Fitting an Antibody Fv to an XRE-Family Transcriptional Regulator

The site posed a mixed chemical problem. Greasy side chains on the target's helices lay beside both acidic and basic ones, while a strand and several loops offered polar groups and exposed backbone. A binder had to cover the greasy surface without burying a charge unpaired, and still satisfy the polar groups around it. The target was a transcriptional regulator of the XRE family from Alphaproteobacteria, and the binder was an antibody Fv. Residues are numbered sequentially along each chain.

Target sequence: MTIILDTKAVPIGSGNLAQNNNAENSDTQLKAWIVSHIARSMESRGLSQTKAAEIMGLKQPDLSAVLNGKFSGYSAERLARCLSALGNEVKLVVTGAEGSQDSFALGAF

Starting heavy-chain and light-chain sequences: VH: QVQLVQSGAEVKKPGASVKVSCKASGYTFTKSSMHWVRQAPGQGLEWIGEFLLVLSLTNYNEKFKSKATMTVDTSTNTAYMELSSLRSEDTAVYYCASMVFYDDDSFGYYWGQGTLVTVSS VL: DIQMTQSPSSLSASVGDRVTITCSASSSVSSLYWYQQKPGKAPKLLIYDTSKLQSGVPSRFSGSGSGTDYTFTISSLQPEDIATYYCQQVNIFPYTFGQGTKVEIK

In the starting design, heavy-chain CDR-H2 faced the greasy patch: L52 lay against the target's A39, L55 against V35, S36 and L67, and L57 against L17. Heavy-chain S33 and H35 hydrogen-bonded to the target's E43, but E50 sat close to that same acid, a like-charge clash. CDR-H3 ran along the loop from G46 to K51, and the light chain covered M1, R40 and the stretch from E43 to G46. No laboratory measurement informed what follows; structures and binding effects alike were computed predictions.

The first mutant combined heavy-chain V54G in CDR-H2 with light-chain N91Y in CDR-L3. V54 had made only slight contact with the target's A39, L67 and N68, and N91 had been similarly marginal near M1, R40 and S44. The mutant ranked far higher than the starting design and became the baseline. Y91 now lay against M1 and hydrogen-bonded to its backbone, while G54 still made only slight contact, with L67, N68 and G69. The larger tyrosine probably gave the light chain a firmer hold on M1, but the two replacements were not separated, so neither can be given the credit.

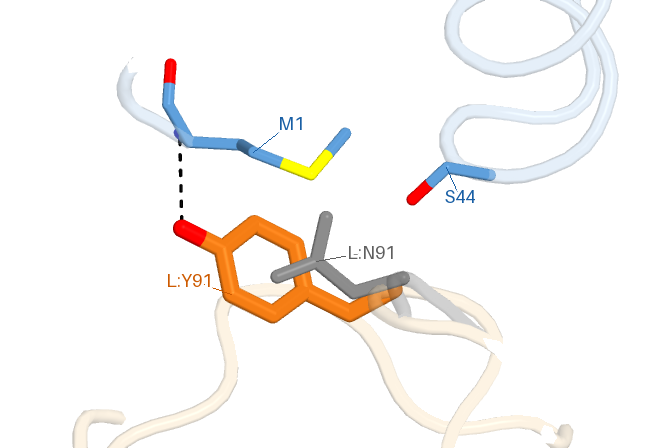
Close-up of light-chain N91Y, with the old side chain in gray, the new one in orange and the target's M1 and S44 in blue. Each close-up shows one of several predicted models, with close polar atoms joined by dashes; the text counts only contacts that most of the models share.

The next mutant carried heavy-chain L57Y in CDR-H2 with two CDR-L3 replacements, light-chain Y91N and F93L. L57 had touched the target's N16, Y91 had held M1, and F93 had rested against R40. Predicted binding was improved, and this mutant became the new baseline. Y57 hydrogen-bonded to the backbone of G15 and spread over G15, N16, L17, A32, W33 and S36. N91 still touched M1, and L93 still touched R40. Heavy-chain E50 now formed a salt bridge with R40 instead of crowding E43. A likely contributor was tyrosine's pairing of a broad ring with a polar hydroxyl, though three replacements had changed together. Y91 was evidently not essential, since the design improved without it.

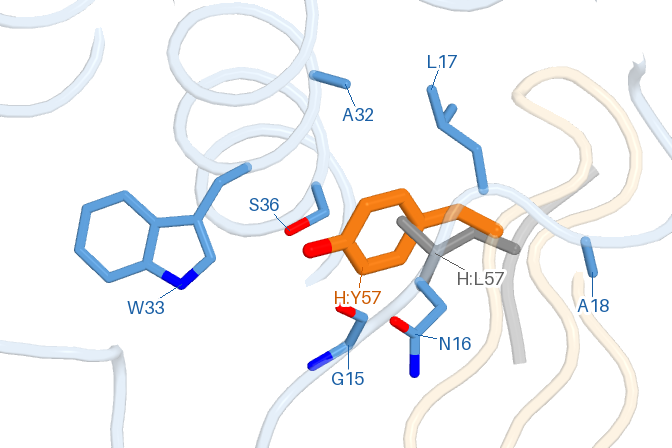
Close-up of heavy-chain L57Y with the target's G15, N16, L17, A18, A32, W33 and S36.

Heavy-chain F101I and D105N, both in CDR-H3, were then joined by light-chain N91R. In the baseline, F101 covered the target's G46, L47 and S48, D105 hydrogen-bonded to S48, and N91 lay against M1. Computed binding went down sharply, so the baseline stayed. I101 kept those three neighbors and added E43, and N105 kept the bond to S48 while adding one to its backbone. R91, however, left M1 and hydrogen-bonded to the target's N88, and heavy-chain H35 lost its contacts with E43. The loss of the aromatic ring at 101 may have mattered, but the local contacts there do not explain so large a drop.

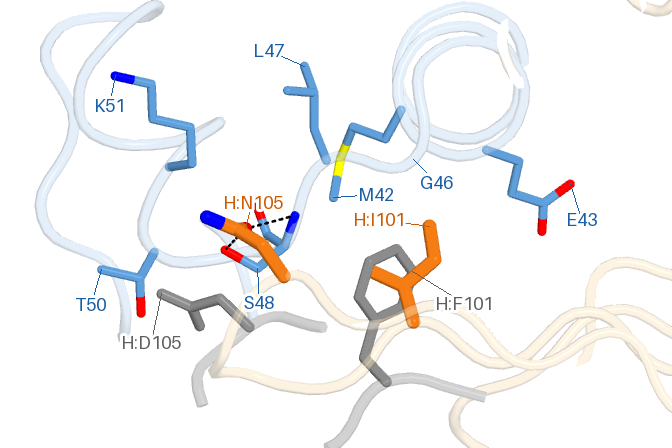
Close-up of heavy-chain F101I and D105N with the target's M42, E43, G46, L47, S48, T50 and K51.

Three CDR-H2 replacements came next: heavy-chain G54L/L55S/Y57L. G54 made slight contact with the target's L67, N68 and G69; L55 filled the patch formed by V35, S36, L67 and F71; Y57 covered the surface from G15 to L17 along with A32, W33 and S36. The mutant was far less likely to bind, by the model, and was not carried forward. The prediction did not settle on a reliable placement, so no new contacts can be read from it. Losing greasy surface at 55 and the hydroxyl at 57 together is a plausible cause.

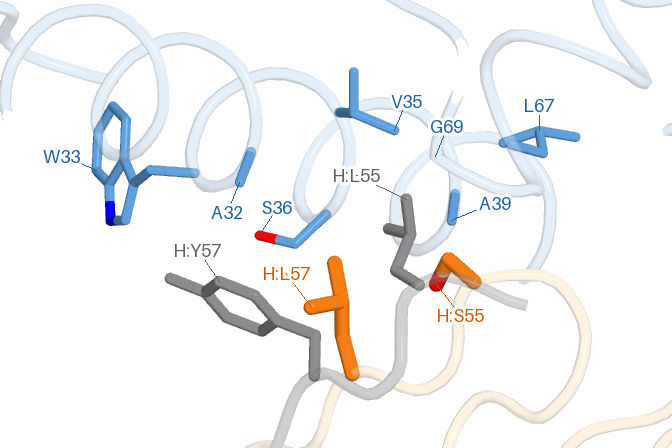
Close-up of heavy-chain Y57L and L55S with the target's A32, W33, V35, S36, A39, L67 and G69.

Heavy-chain D105S was paired with light-chain D49E in CDR-L2. D105 hydrogen-bonded to the target's S48, and D49 lay against R45. This mutant ranked lower, and the baseline held. S105 kept only a slight contact with K51, whereas E49 gained a salt bridge with R45. The shorter, uncharged serine probably gave up more than the new salt bridge returned, although light-chain Y33 also lost its hydrogen bond to the backbone of S44.

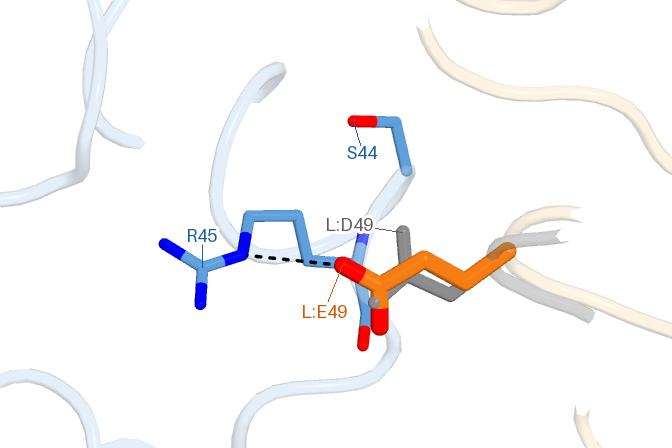
Close-up of light-chain D49E with the target's S44 and R45.

Heavy-chain L52F, in CDR-H2, was tried with light-chain D49G. L52 rested against the target's S36, and D49 against R45. Predicted binding was reduced, leaving the baseline in place. F52 reached A39, R40 and E43 instead of S36, while G49 barely met S44 and R45. Heavy-chain E50 again sat close to E43. The bulkier ring probably disturbed its surroundings, and glycine had no side chain with which to cover R45.

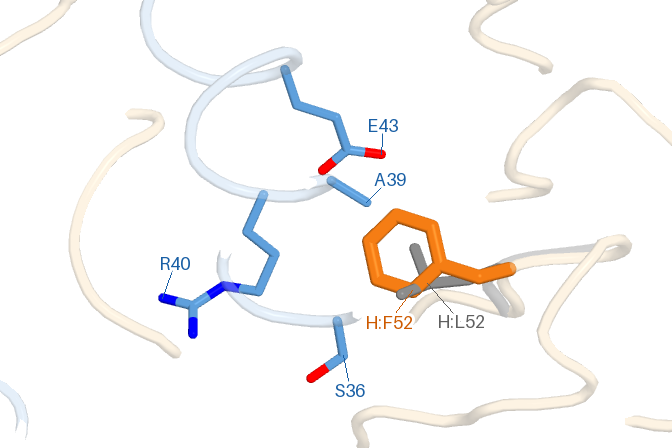
Close-up of heavy-chain L52F with the target's S36, A39, R40 and E43.

The same stretch of CDR-H2 was revisited with heavy-chain L52I/L53I. L52 touched the target's S36, while L53 had no lasting contact with the target. The mutant ranked higher and became the new baseline. I52 met both S36 and A39; I53 still had no lasting contact. Heavy-chain D105 also gained contact with K51, although S33 lost its hydrogen bond to E43 and E50 once more lay near that acid. Isoleucine at 52 probably suited the small residues S36 and A39, but any share owed to I53 is unknown.

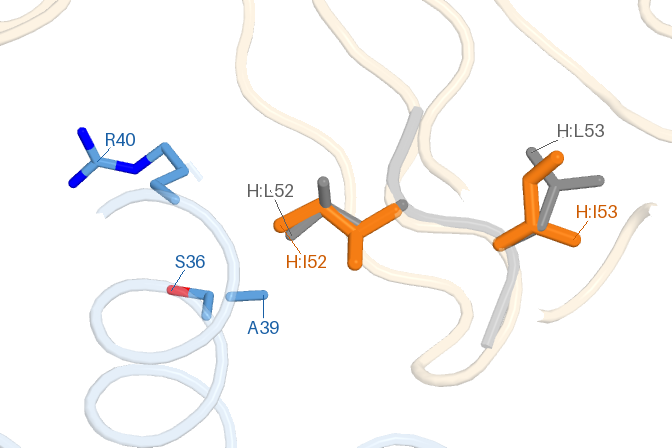
Close-up of heavy-chain L52I and L53I with the target's S36, A39 and R40.

Against this baseline, heavy-chain F101Y was combined with light-chain L93I. F101 covered the target's G46, L47 and S48, and L93 lay against R40. The mutant was less likely to bind, by the model, and the baseline was kept. Y101 preserved all three contacts and even added a hydrogen bond to the backbone of L47, and I93 stayed against R40. Light-chain Y33 lost its bond to the backbone of S44, but the contacts give no clear reason for the decline.

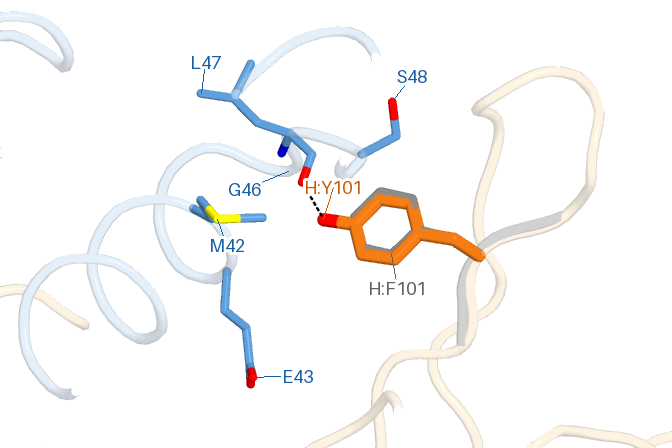
Close-up of heavy-chain F101Y with the target's M42, E43, G46, L47 and S48.

A larger ring was placed at the same position: heavy-chain F101W, with light-chain D49Y and Y95F. F101 had the neighbors just described, D49 touched the target's R45, and Y95 made slight contact with R40 and S44. Computed binding went down by a large margin, so this mutant was set aside. W101 moved to A39, M42, E43, Q49 and L67; Y49 still met R45, and F95 lay against R40. Heavy-chain E50 lost its salt bridge with R40. Tryptophan's extra bulk probably prevented it from sitting where phenylalanine had.

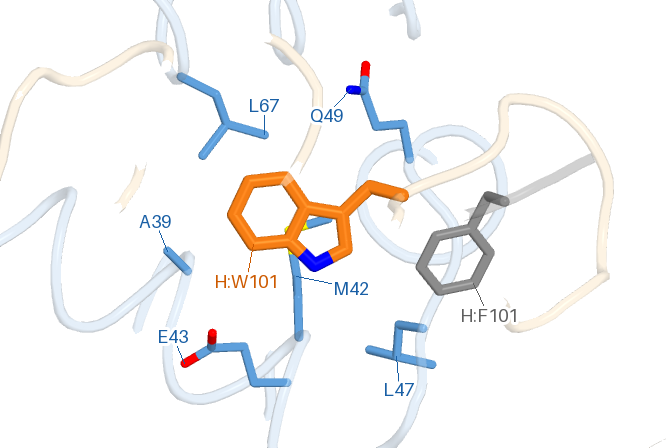
Close-up of heavy-chain F101W, with the old binder laid onto the new pose, and the target's A39, M42, E43, L47, Q49 and L67.

Heavy-chain G54H/Y57E changed two CDR-H2 positions. G54 made slight contact with the target's L67, N68 and G69, while Y57 bonded to the backbone of G15 and covered the surface around W33. The result ranked far lower, and the baseline remained. The whole binder shifted: H54 lay against L67, E57 reached only S14 and G15, and I52 lost S36 and A39. A charged glutamate was probably a poor substitute for an aromatic ring over this partly greasy surface.

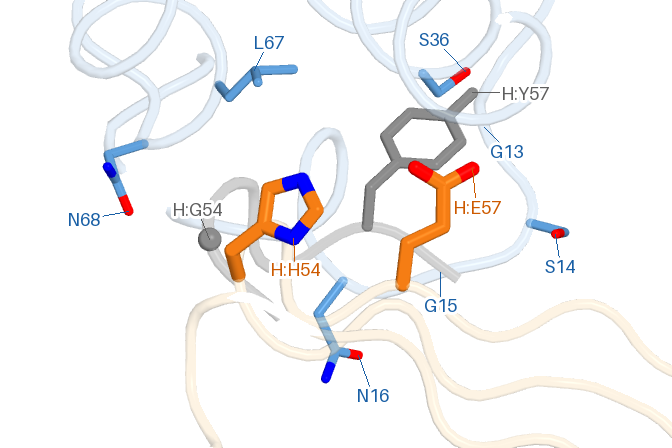
Close-up of heavy-chain Y57E and G54H with the target's G13, S14, G15, N16, S36, L67 and N68.

Heavy-chain L55Y was joined with light-chain D49W. L55 filled the patch of V35, S36 and L67 on the target, and D49 rested against R45. Predicted binding was greatly reduced, and the baseline was retained. The binder shifted again. Y55 touched A32, V35, G69 and F71, and W49 hydrogen-bonded to E43 while covering G46 and L47. Heavy-chain H35 lost its contacts with E43. Two much larger side chains probably could not fit without moving the rest of the interface.

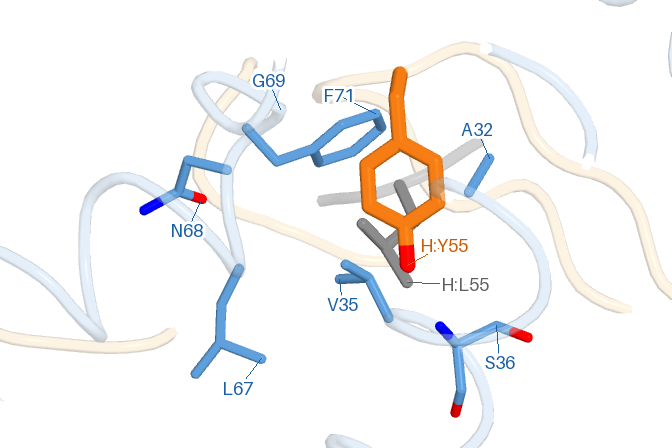
Close-up of heavy-chain L55Y with the target's A32, V35, S36, L67, N68, G69 and F71.

Heavy-chain L55G was then tested with light-chain S31A, in CDR-L1, and Y48D, in the framework. L55 had the same greasy contacts as before, S31 hydrogen-bonded to the backbone of the target's S44, and Y48 covered R45 and G46. By the model, this mutant was far less likely to bind, so it was not adopted. No dependable placement emerged, and thus no new contacts can be described. Glycine's lack of a side chain to fill the patch is one probable cause among three replacements.

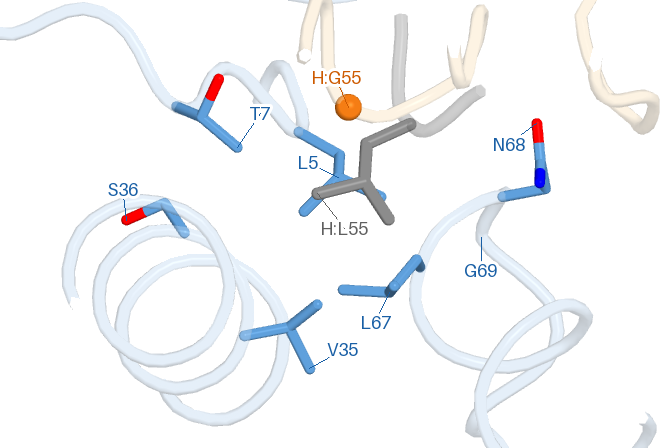
Close-up of heavy-chain L55G with the target's L5, T7, V35, S36, L67, N68 and G69.

Heavy-chain Y57D came with light-chain Y33E, in CDR-L1, and L93V. Y57 held the G15 backbone and the surface around W33; light-chain Y33 hydrogen-bonded to the backbones of the target's E43 and S44; L93 touched R40. The mutant ranked far lower, leaving the baseline unchanged. Again the predicted placement was unreliable, with no contacts to interpret. A short, charged aspartate probably could not replace tyrosine's broad coverage, but the other two replacements may also have contributed.

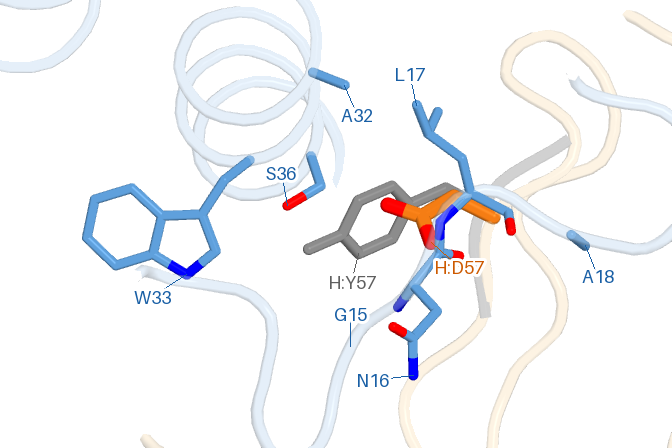
Close-up of heavy-chain Y57D, laid onto the earlier design's pose, with the target's G15, N16, L17, A18, A32, W33 and S36.

Attention moved to the far end of CDR-H3 with heavy-chain F107L, alongside light-chain Y95F. F107 lay against the target's G46, and Y95 made slight contact with R40 and S44. Computed binding fell heavily, and the baseline stood. L107 hardly met G46, although F95 gained contact with R40. Heavy-chain E50 lost its salt bridge with R40, and F101 drew away from G46. Leucine probably offered too little surface to stand in for the phenylalanine ring.

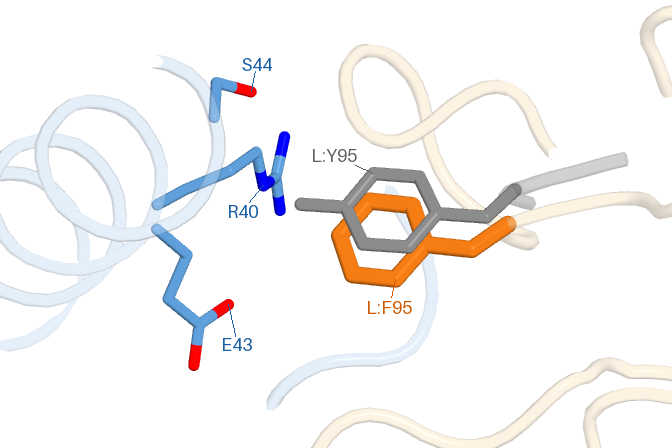
Close-up of light-chain Y95F with the target's R40, E43 and S44.

Heavy-chain Y57V was combined with light-chain Y48W and Y95F. Y57 again provided the G15 backbone bond and broad coverage, Y48 lay against the target's R45 and G46, and Y95 stayed marginal near R40 and S44. This mutant ranked lower, so the baseline was unchanged. V57 kept only slight contact with N16 and S36. W48 retained both of its neighbors, and F95 met R40. Valine was probably too small to cover the area and had no hydroxyl for the hydrogen bond.

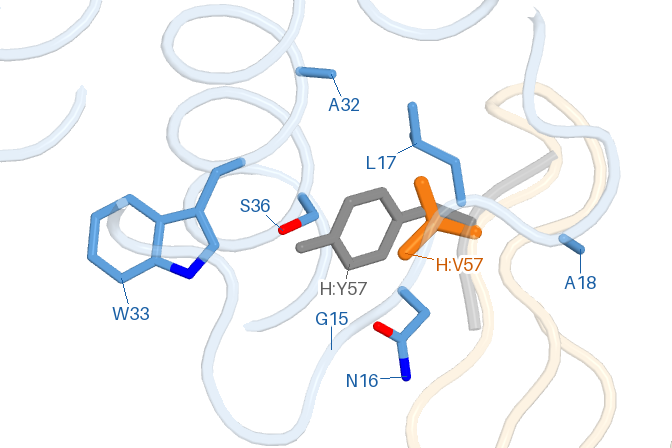
Close-up of heavy-chain Y57V with the target's G15, N16, L17, A18, A32, W33 and S36.

Heavy-chain M99R/F101S altered two CDR-H3 positions. M99 lay against the target's E43, and F101 covered G46, L47 and S48. Predicted binding was much reduced, and the baseline was kept. R99 touched E43 and G46, but S101 had no lasting contact. The small, polar serine probably left the surface once covered by F101 exposed, a loss that the new arginine did not offset.

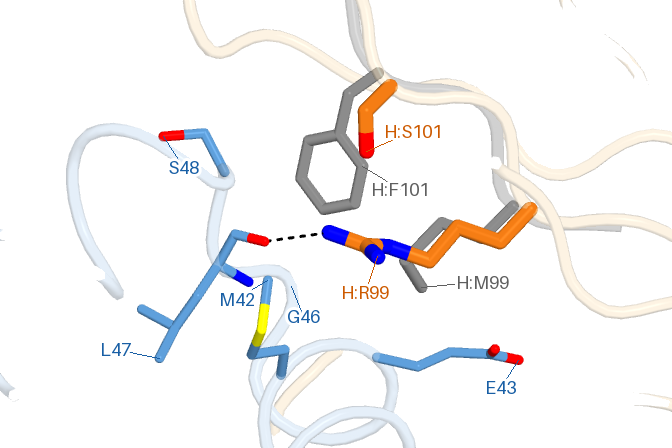
Close-up of heavy-chain M99R and F101S with the target's M42, E43, G46, L47 and S48.

The best design overall was the L52I/L53I mutant, which also carried heavy-chain V54G and L57Y and light-chain F93L. It ranked far higher than the starting design.

Final heavy-chain and light-chain sequences: VH: QVQLVQSGAEVKKPGASVKVSCKASGYTFTKSSMHWVRQAPGQGLEWIGEFIIGLSYTNYNEKFKSKATMTVDTSTNTAYMELSSLRSEDTAVYYCASMVFYDDDSFGYYWGQGTLVTVSS VL: DIQMTQSPSSLSASVGDRVTITCSASSSVSSLYWYQQKPGKAPKLLIYDTSKLQSGVPSRFSGSGSGTDYTFTISSLQPEDIATYYCQQVNILPYTFGQGTKVEIK

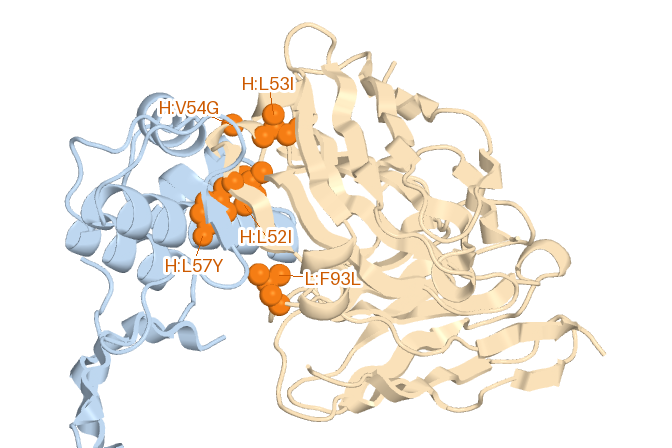
The whole final complex, with the target in pale blue, the binder in pale orange and the side chains that differ from the start as orange spheres.

The predictions favor a binder that covers this target's greasy helical patch with well-sized side chains and meets its polar rim with hydrogen bonds. At heavy-chain 57, they favor tyrosine, which spans G15 to L17, A32, W33 and S36 and bonds to the G15 backbone. Leucine, valine, aspartate and glutamate all appeared in lower-ranked mutants, always with other replacements. At 55, leucine suits V35, S36 and L67; serine, glycine and tyrosine fared worse in combination. At 52, a compact greasy residue, isoleucine, is favored beside S36 and A39, while phenylalanine accompanied a decline.

In CDR-H3, phenylalanine at 101 is the favored cover for G46, L47 and S48. Isoleucine, tyrosine, tryptophan and serine each came with a loss, though tyrosine kept the contacts, so the reason is not settled. Phenylalanine at 107 also appears useful against G46, and aspartate at 105 is favored near S48 and K51.

Charges need suitable partners: heavy-chain E50 can pair with the target's R40 but lies uncomfortably near E43, which H35 can instead engage by hydrogen bonding. On the light chain, S31 and Y33 serve the exposed backbone at E43 and S44, Y48 and D49 cover R45, and L93 covers R40. Their replacements were never tested alone, so the advice to keep them is tentative. What the predictions most clearly advise against is giving up broad contact at heavy-chain 57 or greasy filling at 55, or assuming that one new salt bridge or hydrogen bond will repay a loss elsewhere.